# A helical minibinder against Clostridium FliT

The starting design was a 68-residue minibinder, two helices joined by a loop, modelled against the flagellar protein FliT from Clostridium.

Target sequence: MDANLKDILIKYKEYTMQIIKVVEEDNLDLLEELIQSRQMLVDKALNSIVEKEEGKKMYKELELDEVQEKLNTLMSVKLEAVRAEMEKVAKSKRANNSYNKRYTSATIFSKKI

Starting binder sequence: MSEEEEEEEEEKREKKLKLFEAVDSYRKVLDKYVKKYILGDDPIPKEEREKLRKESRKTLELIKELLQ

Predicted starting complex, target first:
């Protein structure tokens, strides 16, 4: 039995929302299972014959574009945060971070970058 | 924070960065696929489906490394 497209898309949305939650919370233990399960739904959809107008209607009705954009934005924020944190740690280790770090930062601004 | 906890946090941050980069790359491929398959004209070619599975597998490998 081919699951109807709506059921596939509902489950796809549910997994995407769970992926968003896991990434937001840095609780990554379930991420592998969630991504694999969602990929299996994508594979099912790829093999299904689907009426285009019904697909577009269901996509809009389920607000999938909004959910995917939420994940897109979240990934950008998380990537920027991790990269910034790693750069901050690297600077601290290079400069020994107590006294000179604070004055060095002020001096760097004075020297215009 | 102990030195052991600091080193564990740094290692996790490095693996988390790699994981997030892979997830983001996979997400971009998936987004293109969903728009073409659901909103577009034709089924996605086999090669693009393989690319999607490859990106998903790469992501899953990095998750496993993070959890070790």
């Amino acid at each position: 039995m081919d699951a109807n497209l709506k059921d596939i898309l509902i489950k796809y949305k549910e997994y995407t929302m769970q992926i968003i939650k896991v990434v937001e919370e840095d609780n990554l233990d379930l991420l592998e299972e969630l991504i694999q399960s969602r990929q299996m739904l994508v594979d099912k959809a790829l093999n299904s014959i689907v009426e285009k107008e019904e697909g577009k209607k269901m996509y809009k009705e389920l607000e999938l574009d909004e959910v995917q954009e939420k994940l897109n934005t979240l990934m950008s924020v998380k990537l920027e945060a991790v990269r910034a944190e790693m750069e901050k740690v690297a600077k601290s280790k290079r400069a020994n971070n107590s006294y000179n770090k604070r004055y060095t930062s002020a001096t760097i601004f004075s020297k215009k970058i | 924070m102990s030195e052991e906890e600091e080193e564990e946090e740094e290692e996790k941050r490095e693996k988390k960065l790699k994981l997030f980069e892979a997830v983001d790359s996979y997400r971009k491929v998936l987004d293109k696929y969903v728009k073409k398959y659901i909103l577009g004209d034709d089924p996605i070619p086999k090669e693009e489906r393989e690319k999607l599975r490859k990106e998903s597998r790469k992501t899953l490998e990095l998750i496993k490394e993070l959890l070790q």

The first helix made most of the contacts, running along a largely helical surface. Binder L17, F20 and V23 lay against a hydrophobic stretch that included target M75, L79 and V82, while the second helix rested near target E32, I35 and Q36. All structures and effects on binding described here were computed, and none was measured.

Each trial made substitutions in the binder and was compared with the parent sequence, the best design up to that point.

## L30->S

L30->S was predicted to make binding stronger. In the middle of the first helix, leucine had packed against target Y12 and V42. Serine instead hydrogen-bonded to target R38, and neighbouring binder D31 gained a hydrogen bond to target Y12 and a salt bridge to R38. A small polar side chain may have left room for this network to form. S30 entered the parent sequence.

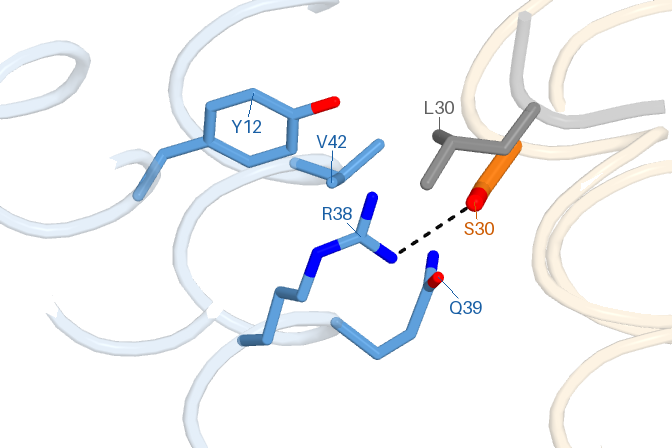
L30->S with target Y12, R38, Q39 and V42, showing the old side chain in gray, the new one in orange and target residues in blue. Throughout, dashed lines are the polar contacts of just the one model drawn; only those that persist from model to model count as bonds in the text.

## K16->I and Y26->N

With K16->I and Y26->N, predicted binding appeared unaffected. Isoleucine gave up the lysine's salt bridge to target D26 and only grazed target V82. Asparagine lost the tyrosine's packing on target I35 but hydrogen-bonded to target R38 and Q39. Gains and losses may have cancelled, and the parent sequence stayed as it was.

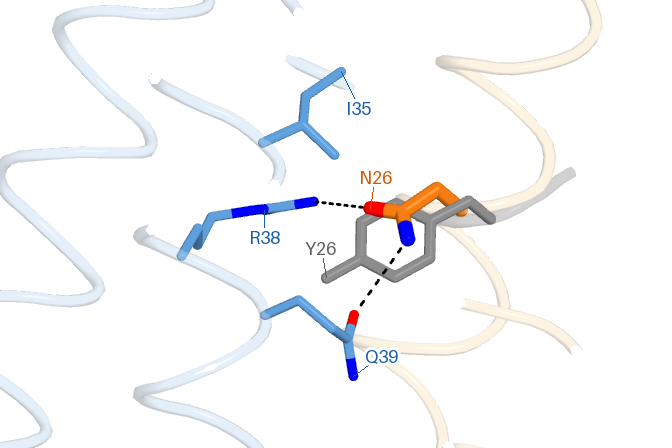
Y26->N with target I35, R38 and Q39.

## L17->V and F20->L

For the L17->V, F20->L variant, the modelled interface bound about as well as before. Both side chains shrank: valine lost target R83 and M86, and leucine lost target V23, L28 and V82 while holding M75, K78 and L79. This patch seemed to tolerate smaller hydrophobic residues, though neither was kept.

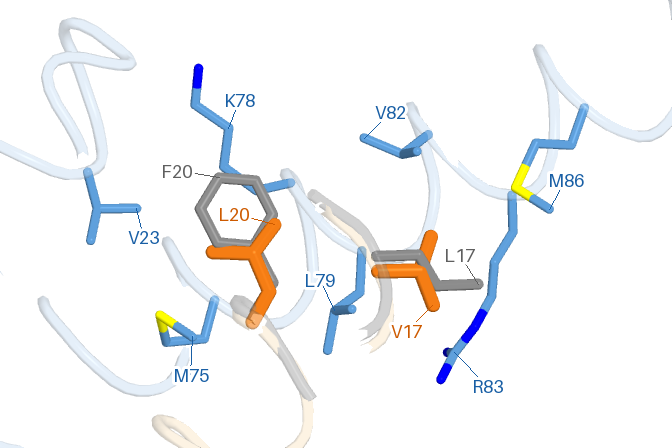
L17->V and F20->L with target V23, M75, K78, L79, V82, R83 and M86.

## D31->I and K64->L

D31->I and K64->L made predicted binding weaker. Isoleucine still touched target Q68 but could not reproduce the aspartate's bonds to target Y12 and R38. On the second helix, leucine packed on target E32 and Q36 without the lysine's salt bridge to E32. Either loss of charge pairing could explain the decline, and both substitutions were dropped.

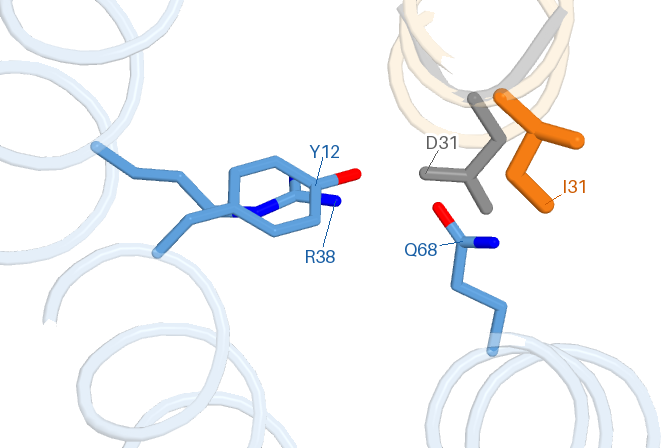
D31->I with target Y12, R38 and Q68.

## E21->A

In the presence of E21->A, computed binding appeared unchanged. The glutamate had formed a salt bridge with target R83, whereas alanine merely brushed target L79. That bridge apparently contributed little, as is common when water competes for the charges. The parent sequence retained E21.

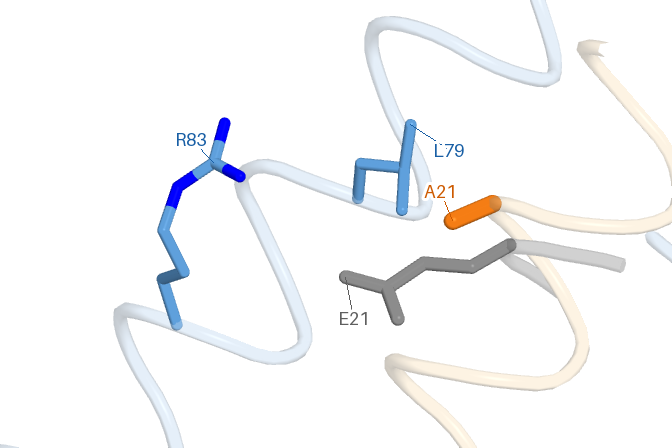
E21->A with target L79 and R83.

## R53->K

The R53->K variant was expected to bind no differently. Arginine on the second helix had paired with target D43, which the shorter lysine hardly reached. This salt bridge also looked dispensable, and the substitution was not carried forward.

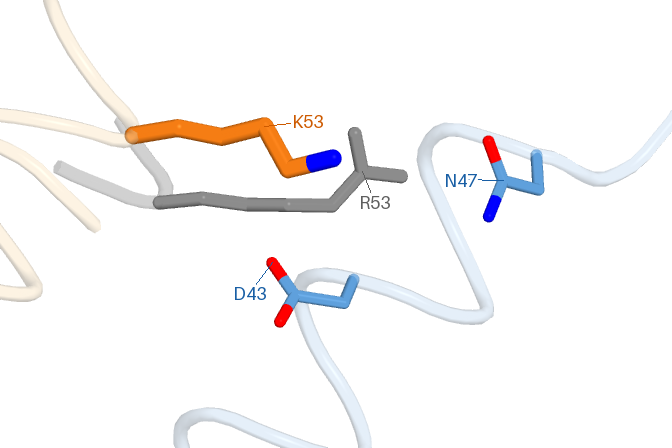
R53->K with target D43 and N47.

## Y37->K and I38->V

Y37->K and I38->V strengthened predicted binding. At the end of the first helix, lysine preserved the tyrosine's contact with target L46 and its hydrogen bond to the backbone of target S48, but shed the packing on A45, S48 and V50. Valine met target L9, G55 and Y59, just as isoleucine had. Elsewhere, binder Y33 gained target L46 and binder L67 gained target L28.

Slimmer side chains may have let the helices settle better, but the contacts did not single out either substitution. Both joined the parent sequence.

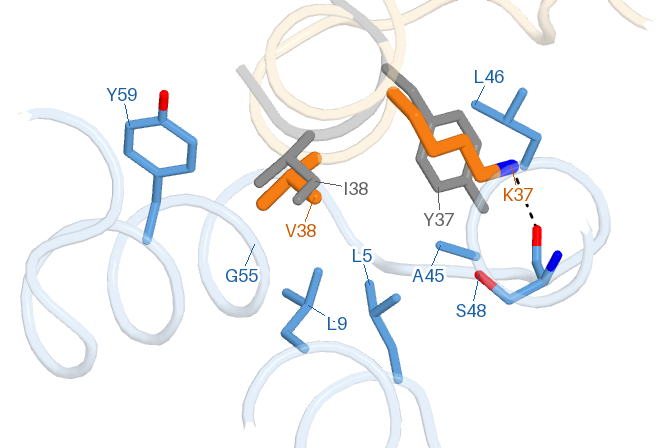
Y37->K and I38->V with target L5, L9, A45, L46, S48, G55 and Y59.

## F20->K and R27->H

With F20->K and R27->H, modelled binding appeared diminished. Lysine lost the ring's packing on target L28 and M75. It formed a salt bridge with target D26, but binder K16 lost its own bridge to that residue. Histidine stayed against target L71 and N72 without the arginine's hydrogen bond to N72. Placing a charge in a hydrophobic patch was a plausible cost, although the histidine may have shared in it. Neither was adopted.

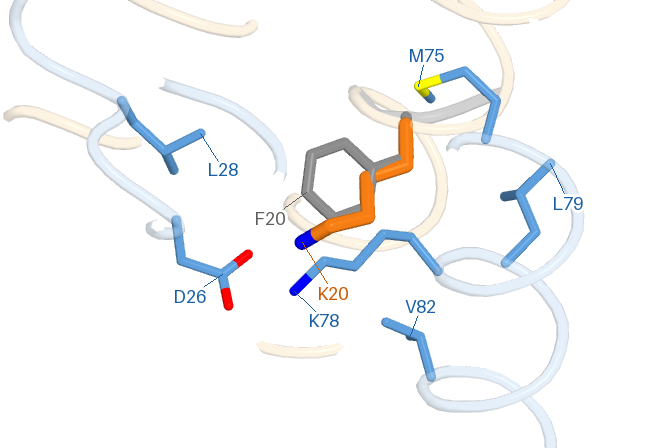
F20->K with target D26, L28, M75, K78, L79 and V82.

## I63->Y

For the I63->Y variant, the interface was predicted to bind worse. Tyrosine on the second helix touched target L31 and E32, as isoleucine had, so the local contacts offered no explanation. Binder F20 traded target V82 for target V23, hinting that the bulky ring shifted how the binder sat. The parent sequence kept I63.

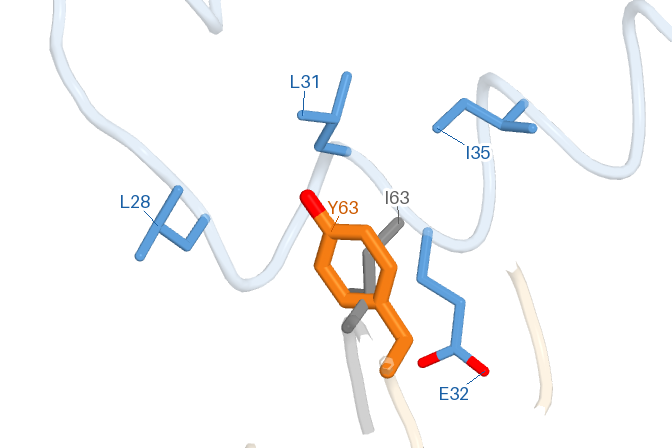
I63->Y with target L28, L31, E32 and I35.

## K37->F and L52->K

K37->F and L52->K weakened computed binding. Phenylalanine packed on target A45, L46, S48 and V50, but could not supply the hydrogen bond to the S48 backbone that both tyrosine and lysine had made. Binder L52 had lightly touched target Q39, V42 and L46, while its replacement made no lasting contact, and nearby binder R49 and S56 lost packing too. Either the missing hydrogen bond or a disturbed second helix might have been responsible. The pair was set aside.

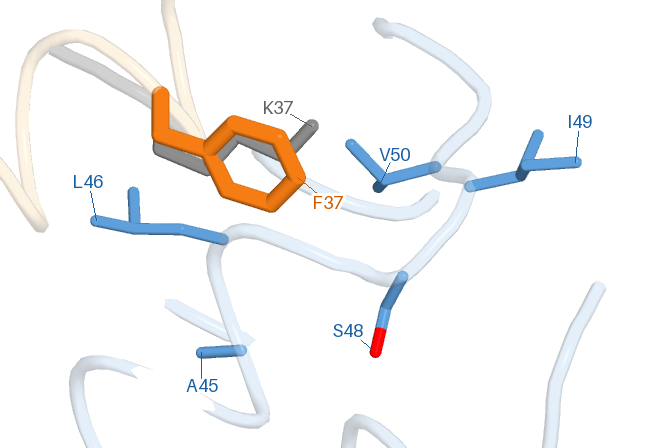
K37->F with target A45, L46, S48, I49 and V50.

## L17->P and F20->M

In the presence of L17->P and F20->M, predicted binding appeared reduced. Proline retained target V82 and M86 but lost R83, and methionine held only target M75 and L79. Since smaller hydrophobic residues had been tolerated here, a likely culprit was proline, which lacks the backbone hydrogen that a helix needs. It was never tested alone, however, and neither substitution was kept.

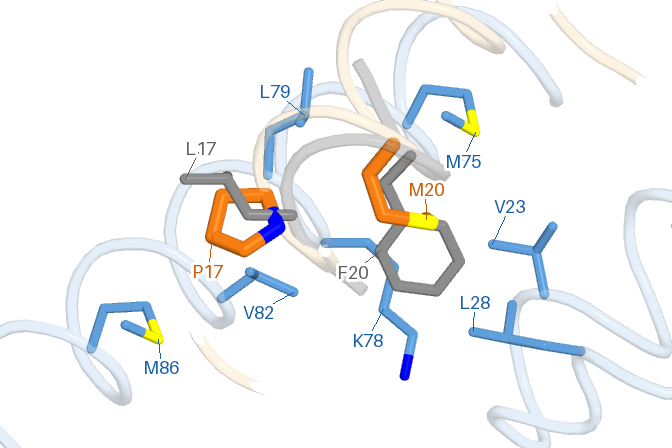
L17->P and F20->M with target V23, L28, M75, K78, L79, V82 and M86.

## S30->D and L67->R

For the S30->D, L67->R variant, the modelled interface bound far worse. Aspartate lost the serine's hydrogen bond to target R38 and lay against target V42, a poor neighbour for a charge. Near the binder's C-terminus, arginine left the leucine's place on target L28 and D29 to form a salt bridge with target E32. A charge beside a hydrophobic residue and the loss of leucine packing may both have hurt. The parent sequence was unchanged.

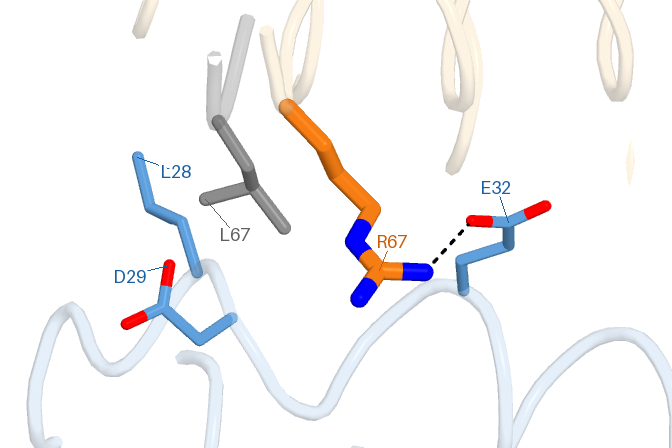
L67->R with target L28, D29 and E32.

## E14->Q and I63->M

E14->Q and I63->M made no real difference to predicted binding. Glutamine packed against target M86, which glutamate had only skimmed. Methionine maintained target L31 and E32 and added I35, perhaps fitting more easily than the rigid tyrosine. The extra packing brought no evident benefit, so the pair was not taken up.

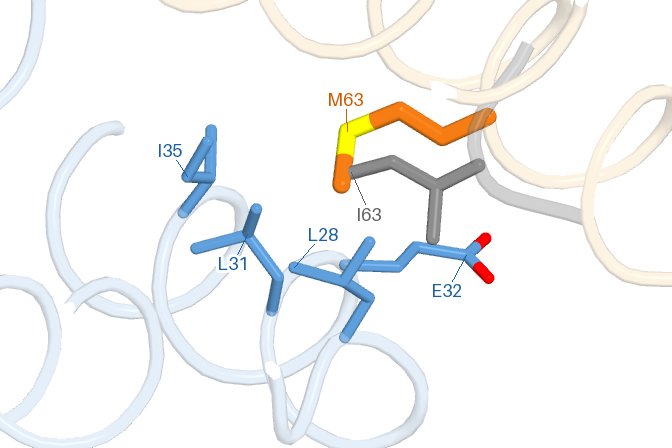
I63->M with target L28, L31, E32 and I35.

## V34->I and L39->I

With V34->I and L39->I, computed binding appeared much the same. Binder I34 added target L9 to the valine's contacts with Y12 and V42, while binder I39 lay on target K56 and Y59 as leucine had. These sites seemed to accept similar aliphatic shapes, and the parent sequence stood.

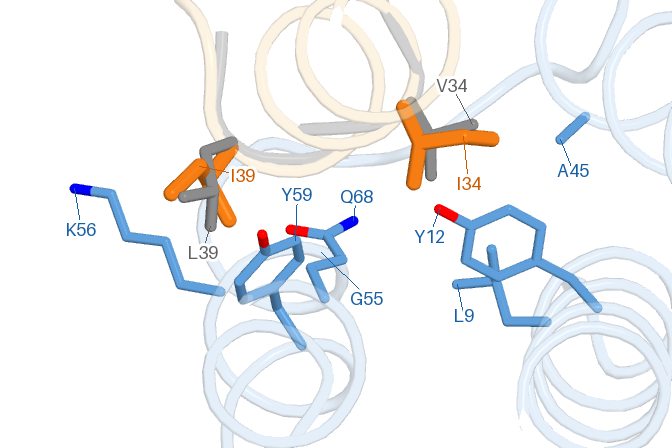
V34->I and L39->I with target L9, Y12, A45, G55, K56, Y59 and Q68.

## R13->L and Y26->N

For the R13->L, Y26->N variant, the interface was predicted to bind better. Leucine preserved the arginine's packing on target E85 and M86 without its salt bridge to E85. Asparagine again lost target I35 and kept the hydrogen bond to target Q39. Near the N-terminus, binder E6 gained a hydrogen bond to target N96 and binder E10 packed on target V89.

There were apparent costs: binder E9 approached the like charge of target E85, binder S30 lost its bond to target R38, and binder K35 and R53 lost salt bridges. Leucine may have suited the surface around target M86, but it was not tried alone, and the earlier asparagine variant had carried a different companion. Both substitutions were carried forward.

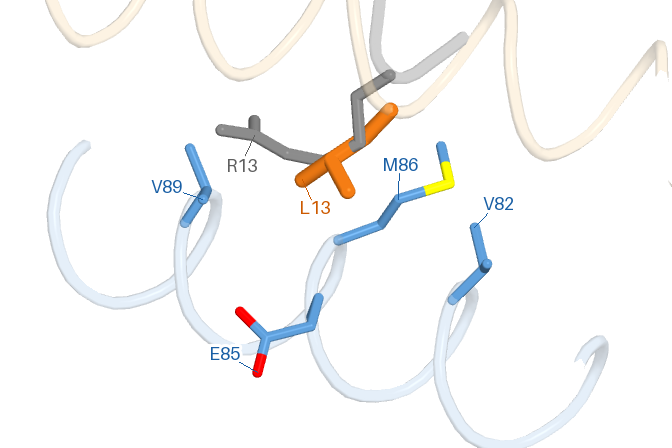
R13->L with target V82, E85, M86 and V89.

## K16->R and L60->F

K16->R and L60->F left predicted binding about the same. Arginine reproduced the lysine's salt bridge to target D26 and its packing on V82. Phenylalanine added target E32 to I35 and Q36, but binder L19 and F20 lost target L28, possibly offsetting any gain. Neither was kept.

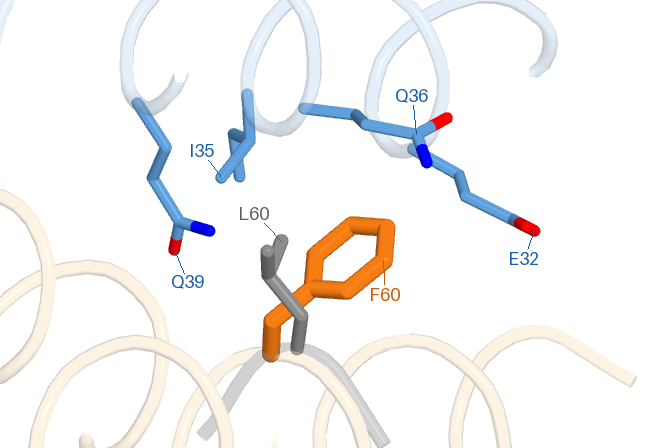
L60->F with target E32, I35, Q36 and Q39.

## The final design and what FliT wants

The best design overall carried R13->L, Y26->N, L30->S, Y37->K and I38->V. It was predicted to bind far better than the starting design, and its interface was modelled with confidence.

Final binder sequence: MSEEEEEEEEEKLEKKLKLFEAVDSNRKVSDKYVKKKVLGDDPIPKEEREKLRKESRKTLELIKELLQ

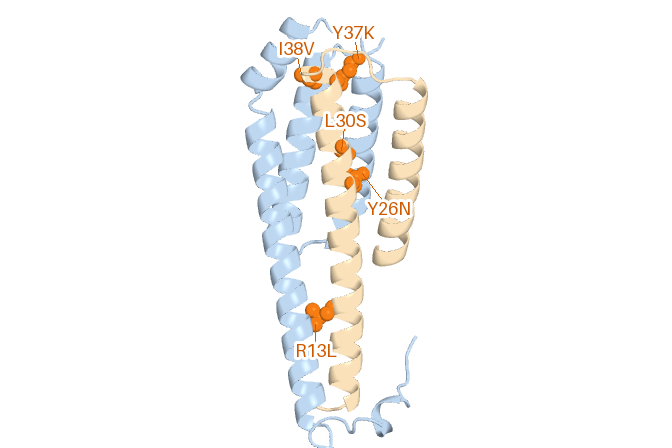
The final complex, with the target in pale blue, the binder in pale orange and side chains that differ from the start as orange spheres.

The predictions favored an unbroken first helix with hydrophobic residues at binder positions 17 and 20, covering target M75, L79, V82 and M86. The best design extended that surface with leucine at 13. At the centre they favored polar side chains: serine at 30, the only substitution to help on its own, with N26 beside it at target Q39 and D31 engaging target Y12 and R38.

At the helix's far end, they favored a hydrogen-bond donor at binder 37 for the target S48 backbone, and aliphatic residues at 34, 38 and 39. On the second helix, they favored a nonaromatic hydrophobic residue at binder 63 and leucine at 67 against target L28. The salt bridges from binder 21 and 53 seemed optional.

The clearest single thing to avoid was tyrosine at binder 63. With less certainty, because they came in pairs, the predictions also disfavored proline at 17, charges at 20, 30, 52 or 67, histidine at 27, phenylalanine at 37, and hydrophobic replacements for the charges at 31 and 64.